The target is a bacterial VapC family toxin, the ribonuclease component of a type II toxin-antitoxin system. The site combines helices and adjoining loops, offering hydrophobic side chains, acidic residues and exposed backbone to a nanobody.

Target sequence: MYNLRYLLDTHALLWLIDDSTLLGTAVKEVYLDEDNIIFLSMASIWEIAIKKSGKKLQIPGSLSEFVTNHVRGNKIDLMPIELNHLYQLENLMFNHKDPFDRLIISQAIAENIPVLSKDKAFDDYPVERVW

Starting nanobody sequence: EVQLVESGGGLVQPGGSLTLSCAASGFTFGIAKMAWYRQAPGKKRELVAGISVLGNIEYMDSVKGRFTISRDNAKNSVYLQMNSLRAEDTAVYYCAAKTRRFRKLKHYWGQGTLVTVSS

The predicted pose of the binder on its target:
């Protein structure tokens, strides 16, 4: 049996951390299945770092503690940004303005994996969205 | 071993105030969603107020504007400031924590503290 691979967007991660009622049922099932490989983009870490620095997002403790506790501690693998992801981004249709989301979409397309996201704007791209 | 210890309950007259405290130990406090629940005799336990890991706060409608939840991660504590108390606020109040480790949710409860609002 193949281990399925999924890429979280930033908001999905934050809603998982908070155990938000906004979290989709399919995402909960995917997340709780220990055989699934769950990725988080470095773009999401960058977005969180900017928001914490600008006081738009409060997280307990340091960014390092956040990664240790909420990413590593929940068996979420960090996906680095690679050139083939950026080549994909260069050609991505401009249906969507958020640069972090556009990079996440590009990574999901390049790696051929679904995105765990509530944002229906992802449906405008050749990527499977799970929620 | 996880412990949640409530304090601050007691007898108070209508219109009065109480502050409930909950001291937590045995887990990393900063990764927990914290909440106060209450249960009156013959009624279901109900959420009174919650404060998430990222600081999002919720209240039940009947206490909104009268109760304030807060947390102090340095002291591993969560508080419920209860103002303008009414007879219907009489209940056992429980501190609750919800954590996620290795993707799994775990729930913890305190033993409760009694609040009685009566003349």
């Amino acid at each position: 049996m193949y281990n399925l691979r999924y890429l979280l967007d930033t908001h999905a991660l934050l809603w998982l951390i908070d155990d938000s009622t906004l979290l989709g049922t399919a995402v909960k099932e995917v997340y709780l299945d220990e055989d699934n490989i769950i990725f988080l983009s470095m773009a999401s870490i960058w977005e969180i770092a900017i928001k914490k620095s600008g006081k738009k997002l409060q997280i307990p403790g340091s960014l390092s503690e956040f990664v240790t506790n909420h990413v590593r501690g929940n068996k979420i693998d960090l996906m680095p940004i690679e050139l083939n992801h950026l080549y994909q981004l260069e050609n991505l249709m401009f249906n969507h303005k958020d640069p972090f989301d556009r990079l996440i979409i590009s990574q999901a397309i390049a790696e051929n994996i679904p995105v765990l996201s509530k944002d229906k704007a992802f449906d405008d791209y050749p990527v499977e969205r799970v929620w | 071993e996880v412990q949640l210890v409530e304090s601050g309950g007691g007898l108070v007259q209508p219109g009065g105030s109480l502050t409930l405290s909950c001291a937590a130990s045995g887990f990393t406090f900063g990764i927990a969603k914290m909440a106060w629940y209450r249960q009156a005799p013959g009624k279901k336990r109900e959420l009174v107020a919650g404060i998430s890991v990222l600081g999002n706060i919720e209240y039940m409608d009947s206490v909104k504007g009268r109760f304030t939840i807060s947390r102090d991660n340095a002291k591993n504590s969560v508080y419920l400031q209860m103002n303008s108390l009414r007879a219907e606020d009489t209940a056992v109040y429980y501190c609750a924590a919800k954590t996620r480790r290795f993707r799994k949710l775990k729930h913890y409860w305190g033993q409760g503290t009694l609040v009685t609002v009566s003349s």

The nanobody's CDR1 lies against target N69 and H70, CDR2 surrounds target D18, and CDR3 reaches from target D19 to K75. All structures and binding effects here are computed estimates that await experimental confirmation. Each mutant is made from, and compared with, the best design so far, called the incumbent.

## Mutant 1: I31->L/R103->S

Binder I31 rests against target N69 and H70, while R103 hydrogen-bonds to the backbone of target Y31, D33, N36, N74 and K75. The mutant is predicted to be a far worse binder. No reliable pose emerges. Serine is too short to span the arginine's network, a plausible cause, although the leucine may contribute.

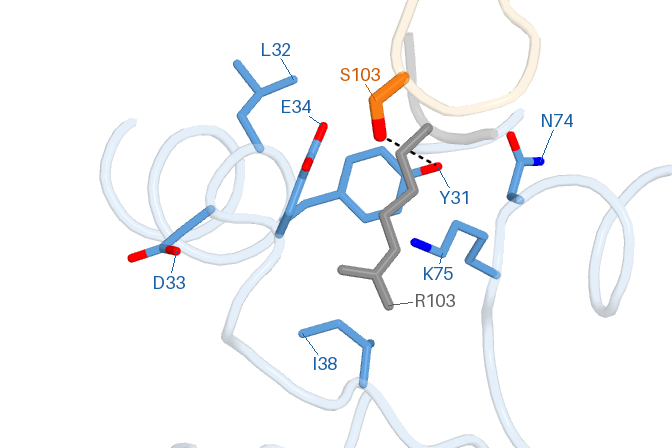
R103->S near target Y31, D33, N74 and K75, with the old side chain gray, the new one orange and target residues blue. The close-ups each come from a single predicted structure, whose polar contacts are dashed; a bond that most other predictions lack is treated as absent in the text.

## Mutant 2: V53->T

Binder V53 contacts target I17, and its backbone bonds to target D18. The predicted consequence for complex formation is a large loss. The binding geometry becomes uncertain. Threonine nearly matches valine in shape, so the likely problem is a hydroxyl placed against a hydrophobic surface.

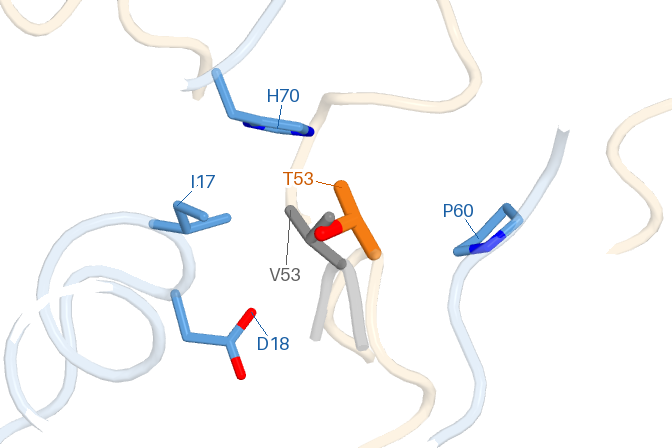
V53->T beside target I17, D18, P60 and H70.

## Mutant 3: L54->Y/R103->K/L105->Y

Binder L54 nestles among target L14, I17, D18 and I59, R103 holds the backbone network, and L105 touches target D19. The prediction is that these substitutions sharply reduce binding. There is no dependable structure to inspect. Lysine keeps arginine's charge but lacks its broad array of donors, which may be one of several costs.

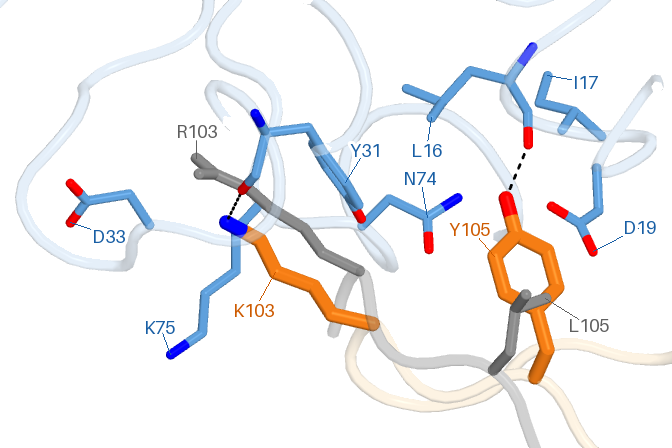
R103->K/L105->Y with target D19, Y31, D33 and N74.

## Mutant 4: I31->T/L54->N/R103->F

Two nonpolar contacts, I31 by target H70 and L54 by target L14, turn polar, and the backbone-binding R103 turns aromatic. The modelled interaction loses much of its strength against the incumbent. The nanobody cannot be placed with confidence. Phenylalanine's side chain donates no hydrogen bonds, but the three effects cannot be separated.

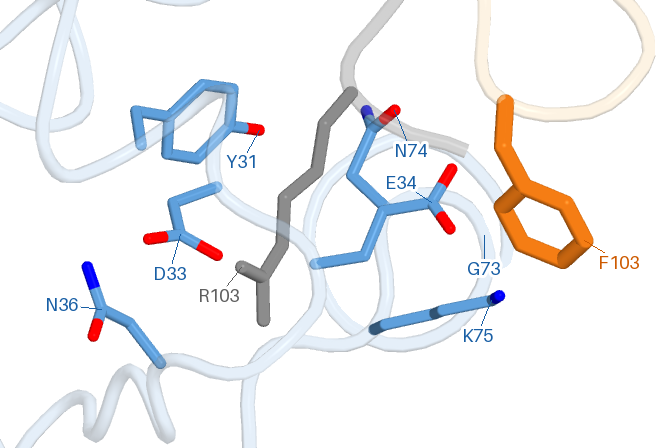
R103->F, overlaid on the incumbent's pose, near target Y31, D33, N36 and N74.

## Mutant 5: L54->Y

Only L54 changes, at its contact with target L14, I17, D18 and I59. A far worse binder is predicted. Tyrosine keeps those neighbors, reaches target L57 and bonds to the backbone of target L14. However, target D18 loses its hydrogen bonds from binder N56 and the position 54 backbone, along with its packing against binder S52. The larger ring seems to displace CDR2, costing more than the added contacts return.

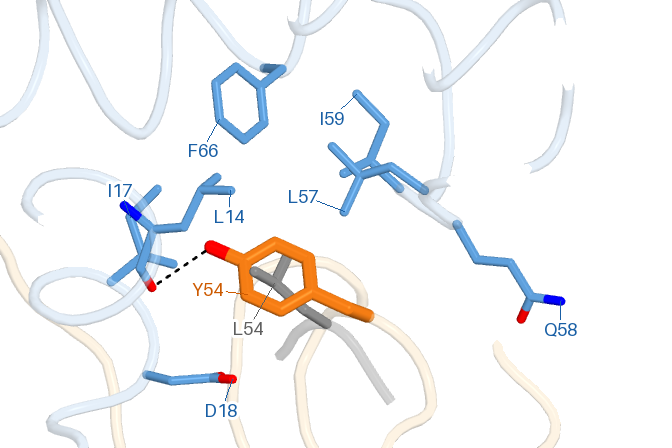
L54->Y among target L14, I17, D18, L57 and I59.

## Mutant 6: K33->S

Binder K33, in CDR1, only grazes target D18 and D19. The computed effect on complex formation is a gain, and this mutant replaces the starting design as incumbent. Serine makes just a glancing contact with D18, so contacts do not explain the result. Perhaps lysine pays to shed water without earning a salt bridge.

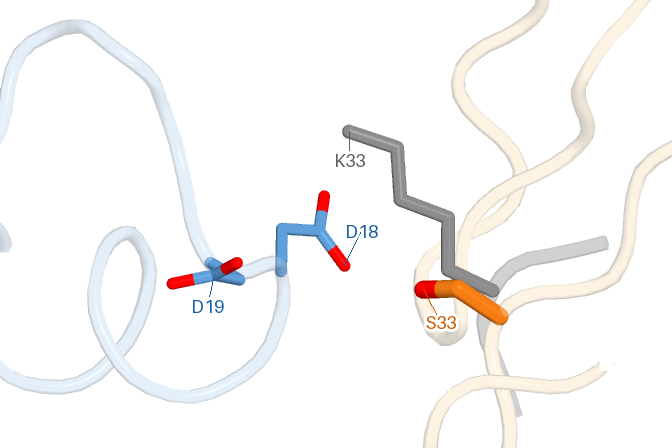
K33->S beside target D18 and D19.

## Mutant 7: R101->W/L105->I

In CDR3, R101 brushes target N69, G73 and N74, and L105 leans on target D19. The pair is predicted to reduce binding and is dropped. Tryptophan settles against target N69 and G73, but isoleucine largely withdraws from D19, and binder R103 stops packing against N74. These losses may outweigh the new aromatic contact.

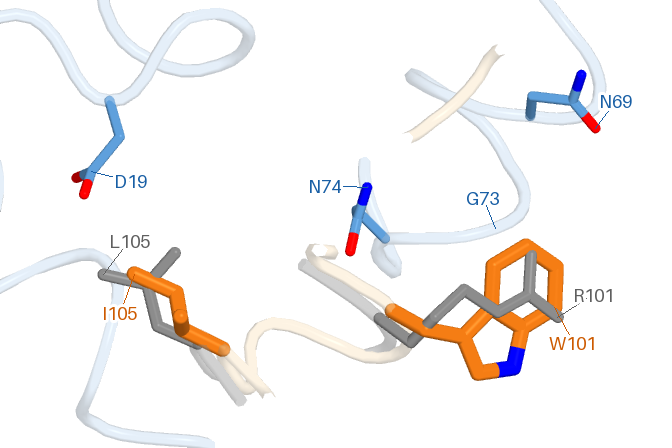
R101->W/L105->I with target D19, N69, G73 and N74.

## Mutant 8: I31->V/S33->I/K98->R

Binder I31 contacts target N69 and H70, S33 scarcely reaches target D18, and K98 forms a salt bridge with target D19. The modelled interaction gains strength over the incumbent, and all three substitutions carry forward. V31 and R98 preserve their predecessors' contacts, while I33 now packs against both aspartates. Filling that space is a plausible benefit, though no mutant isolates it.

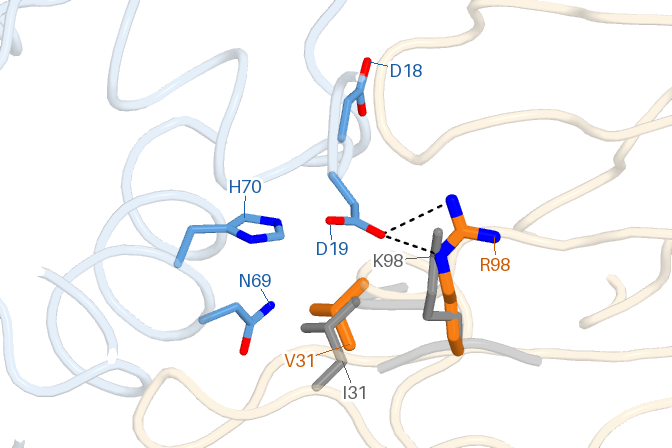
I31->V/K98->R with target D18, D19, N69 and H70.

## Mutant 9: V53->H/F102->Y

Binder V53 sits on target I17, while F102 lies against target K75 and bonds through its backbone to target G73 and N74. The result is expected to be a much poorer binder. No trustworthy pose is found. As with threonine, a polar group at position 53 may be unwelcome, but the tyrosine could also matter.

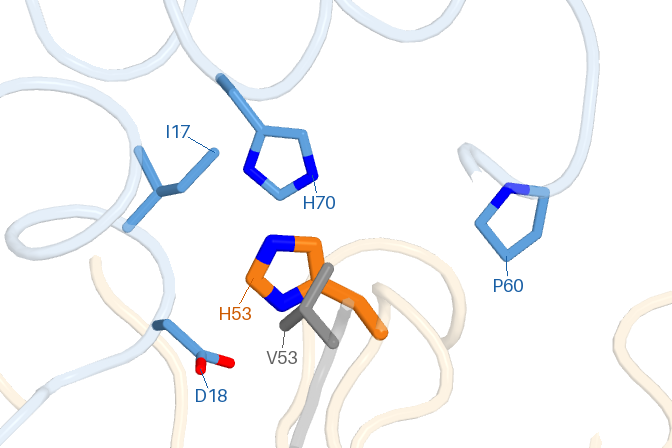
V53->H near target I17, D18, P60 and H70.

## Mutant 10: I33->H/R100->F/F102->L

Binder I33 covers the two aspartates and F102 meets target K75. R100 pairs with target D19, bonds to the backbone of target L16 and touches target Y31 and N74. For complex formation, the prediction is a heavy loss. F100 packs against target D19, K28 and Y31 but supplies neither polar link. H33 bonds to the backbone of target I17, yet it and binder L105 both leave D19, and L102 loses the bond to N74. A weakened hold on D19 probably contributes.

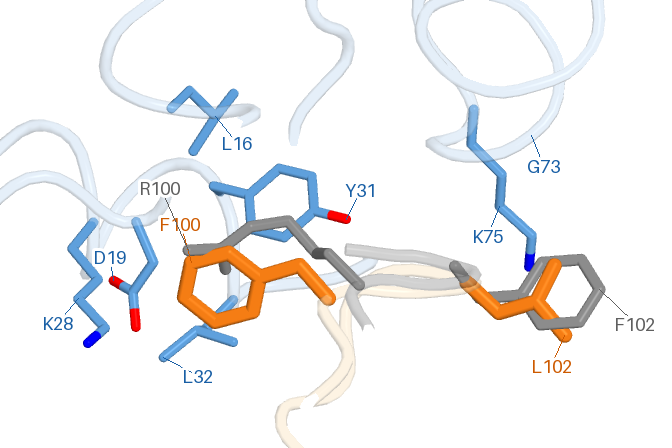
R100->F/F102->L with target L16, D19, Y31 and K75.

## Mutant 11: N56->H/R101->S/R103->H

Binder N56 hydrogen-bonds to target D18, the R101 backbone bonds to target N74, and R103 bridges two stretches of target backbone. The substitutions are predicted to weaken binding greatly. H56 hardly reaches D18, S101 has no stable contact, and H103 keeps only the bond to target Y31 from the arginine's network. Binder F102 trades its bond to N74 for one to Y31. Histidine appears to reproduce neither original bonding geometry.

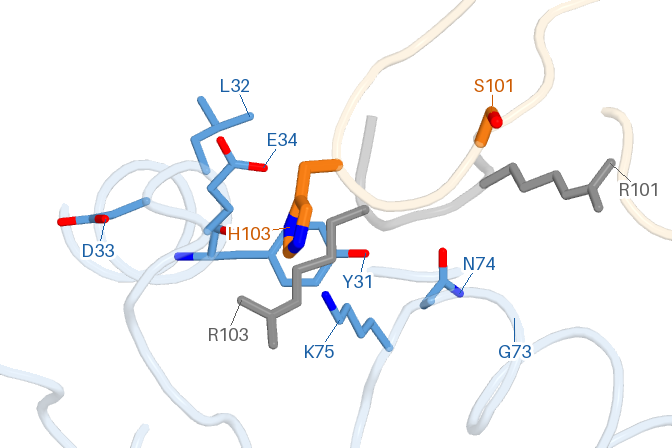
R101->S/R103->H near target Y31, E34, G73 and N74.

## Mutant 12: S52->K/L54->H/R100->Y

Binder S52 and the L54 backbone bond to target D18, and R100 pairs with target D19. The computed interaction is far weaker than the incumbent's. K52 and H54 still bond to D18, and Y100 to D19. Yet the position 100 salt bridge disappears, binder N56 releases D18, and R103 releases target D33 and K75. The replacement bonds apparently come at the expense of the surrounding network.

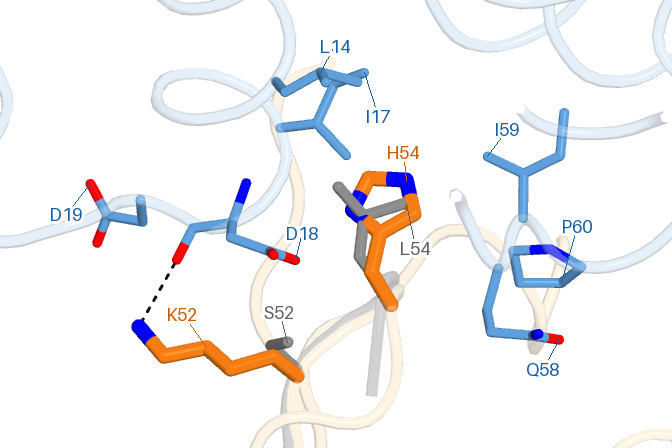
S52->K/L54->H with target I17, D18, D19 and I59.

## Mutant 13: V31->H/L54->R/R100->D

Binder V31 touches target N69 and H70, L54 touches target L14 and D18, and R100 complements the charge of target D19. This is predicted to be a far worse binder. Its placement is unresolved. A carboxylate facing D19 and a charge in the hydrophobic patch are both likely liabilities.

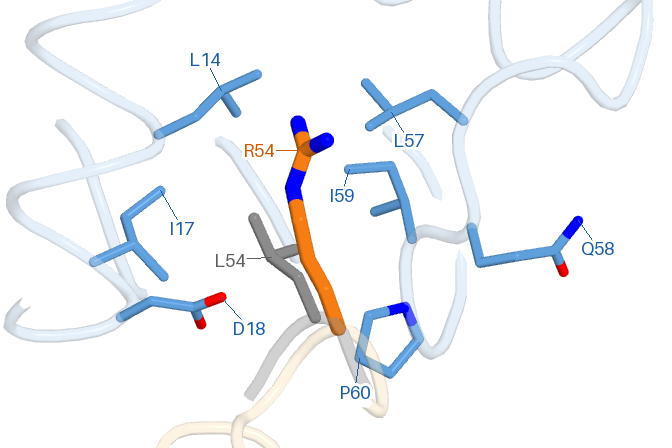
L54->R, overlaid on the incumbent's pose, near target L14, I17, D18 and I59.

## Mutant 14: G30->S/S52->T

Binder G30 skims target P60, while S52 packs against and hydrogen-bonds to target D18. The predicted consequence for the complex is a gain, making this the incumbent. T52 retains both interactions, and S30 lightly touches target P60 and N69. The nearly unchanged contacts offer little explanation, though either substitution might steady its loop.

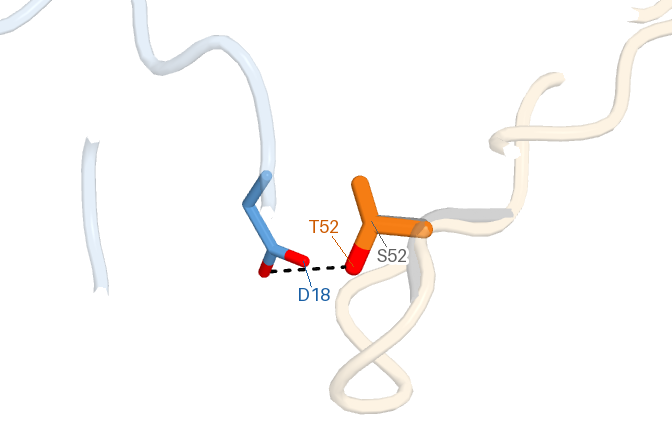
S52->T beside target D18.

## Mutant 15: L54->K/L105->I

Binder L54 lies against target L14, I17 and D18, and L105 against target D19. Predicted binding falls steeply, so the incumbent stays. No convincing pose remains. Lysine probably suits the hydrophobic patch poorly despite the nearby acid, although L105->I, also present in mutant 7, may share responsibility.

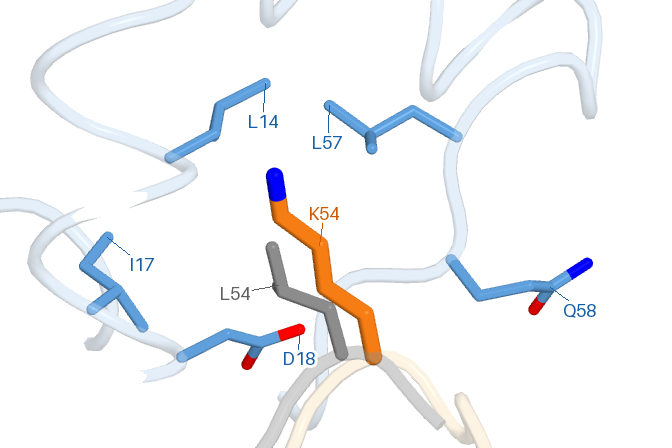
L54->K, overlaid on the incumbent's pose, near target L14, I17 and D18.

## What the target asks of a binder

The best design is mutant 14, which carries G30->S/I31->V/K33->I/S52->T/K98->R relative to the start and is predicted to bind far better.

Final sequence: EVQLVESGGGLVQPGGSLTLSCAASGFTFSVAIMAWYRQAPGKKRELVAGITVLGNIEYMDSVKGRFTISRDNAKNSVYLQMNSLRAEDTAVYYCAARTRRFRKLKHYWGQGTLVTVSS

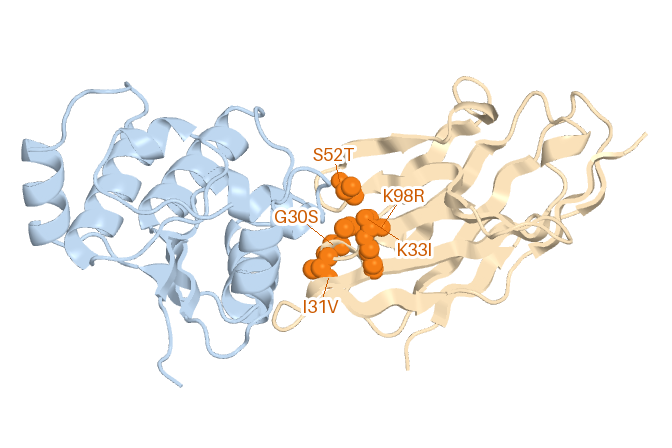
The final complex, with the target pale blue, the binder pale orange and side chains that differ from the start as orange spheres.

The predictions favor compact hydrogen-bonding residues, T52 and N56, around target D18, with aliphatic V53 and L54 covering the neighboring hydrophobic patch while their backbones also bond to D18. At target D19 they favor salt bridges from R98 and R100, flanked by nonpolar I33 and L105. R103 supplies the reach and donors to link target backbone segments, the F102 backbone engages target G73 and N74, and a small aliphatic residue at binder position 31 rests against target N69 and H70.

The clearest things to avoid, each tested alone, are polar threonine at position 53 and bulky tyrosine at 54. Every mutant replacing R100 or R103 also has far weaker predicted binding, though always alongside other substitutions. The modelled gains come from keeping this core and adjusting the residues around it.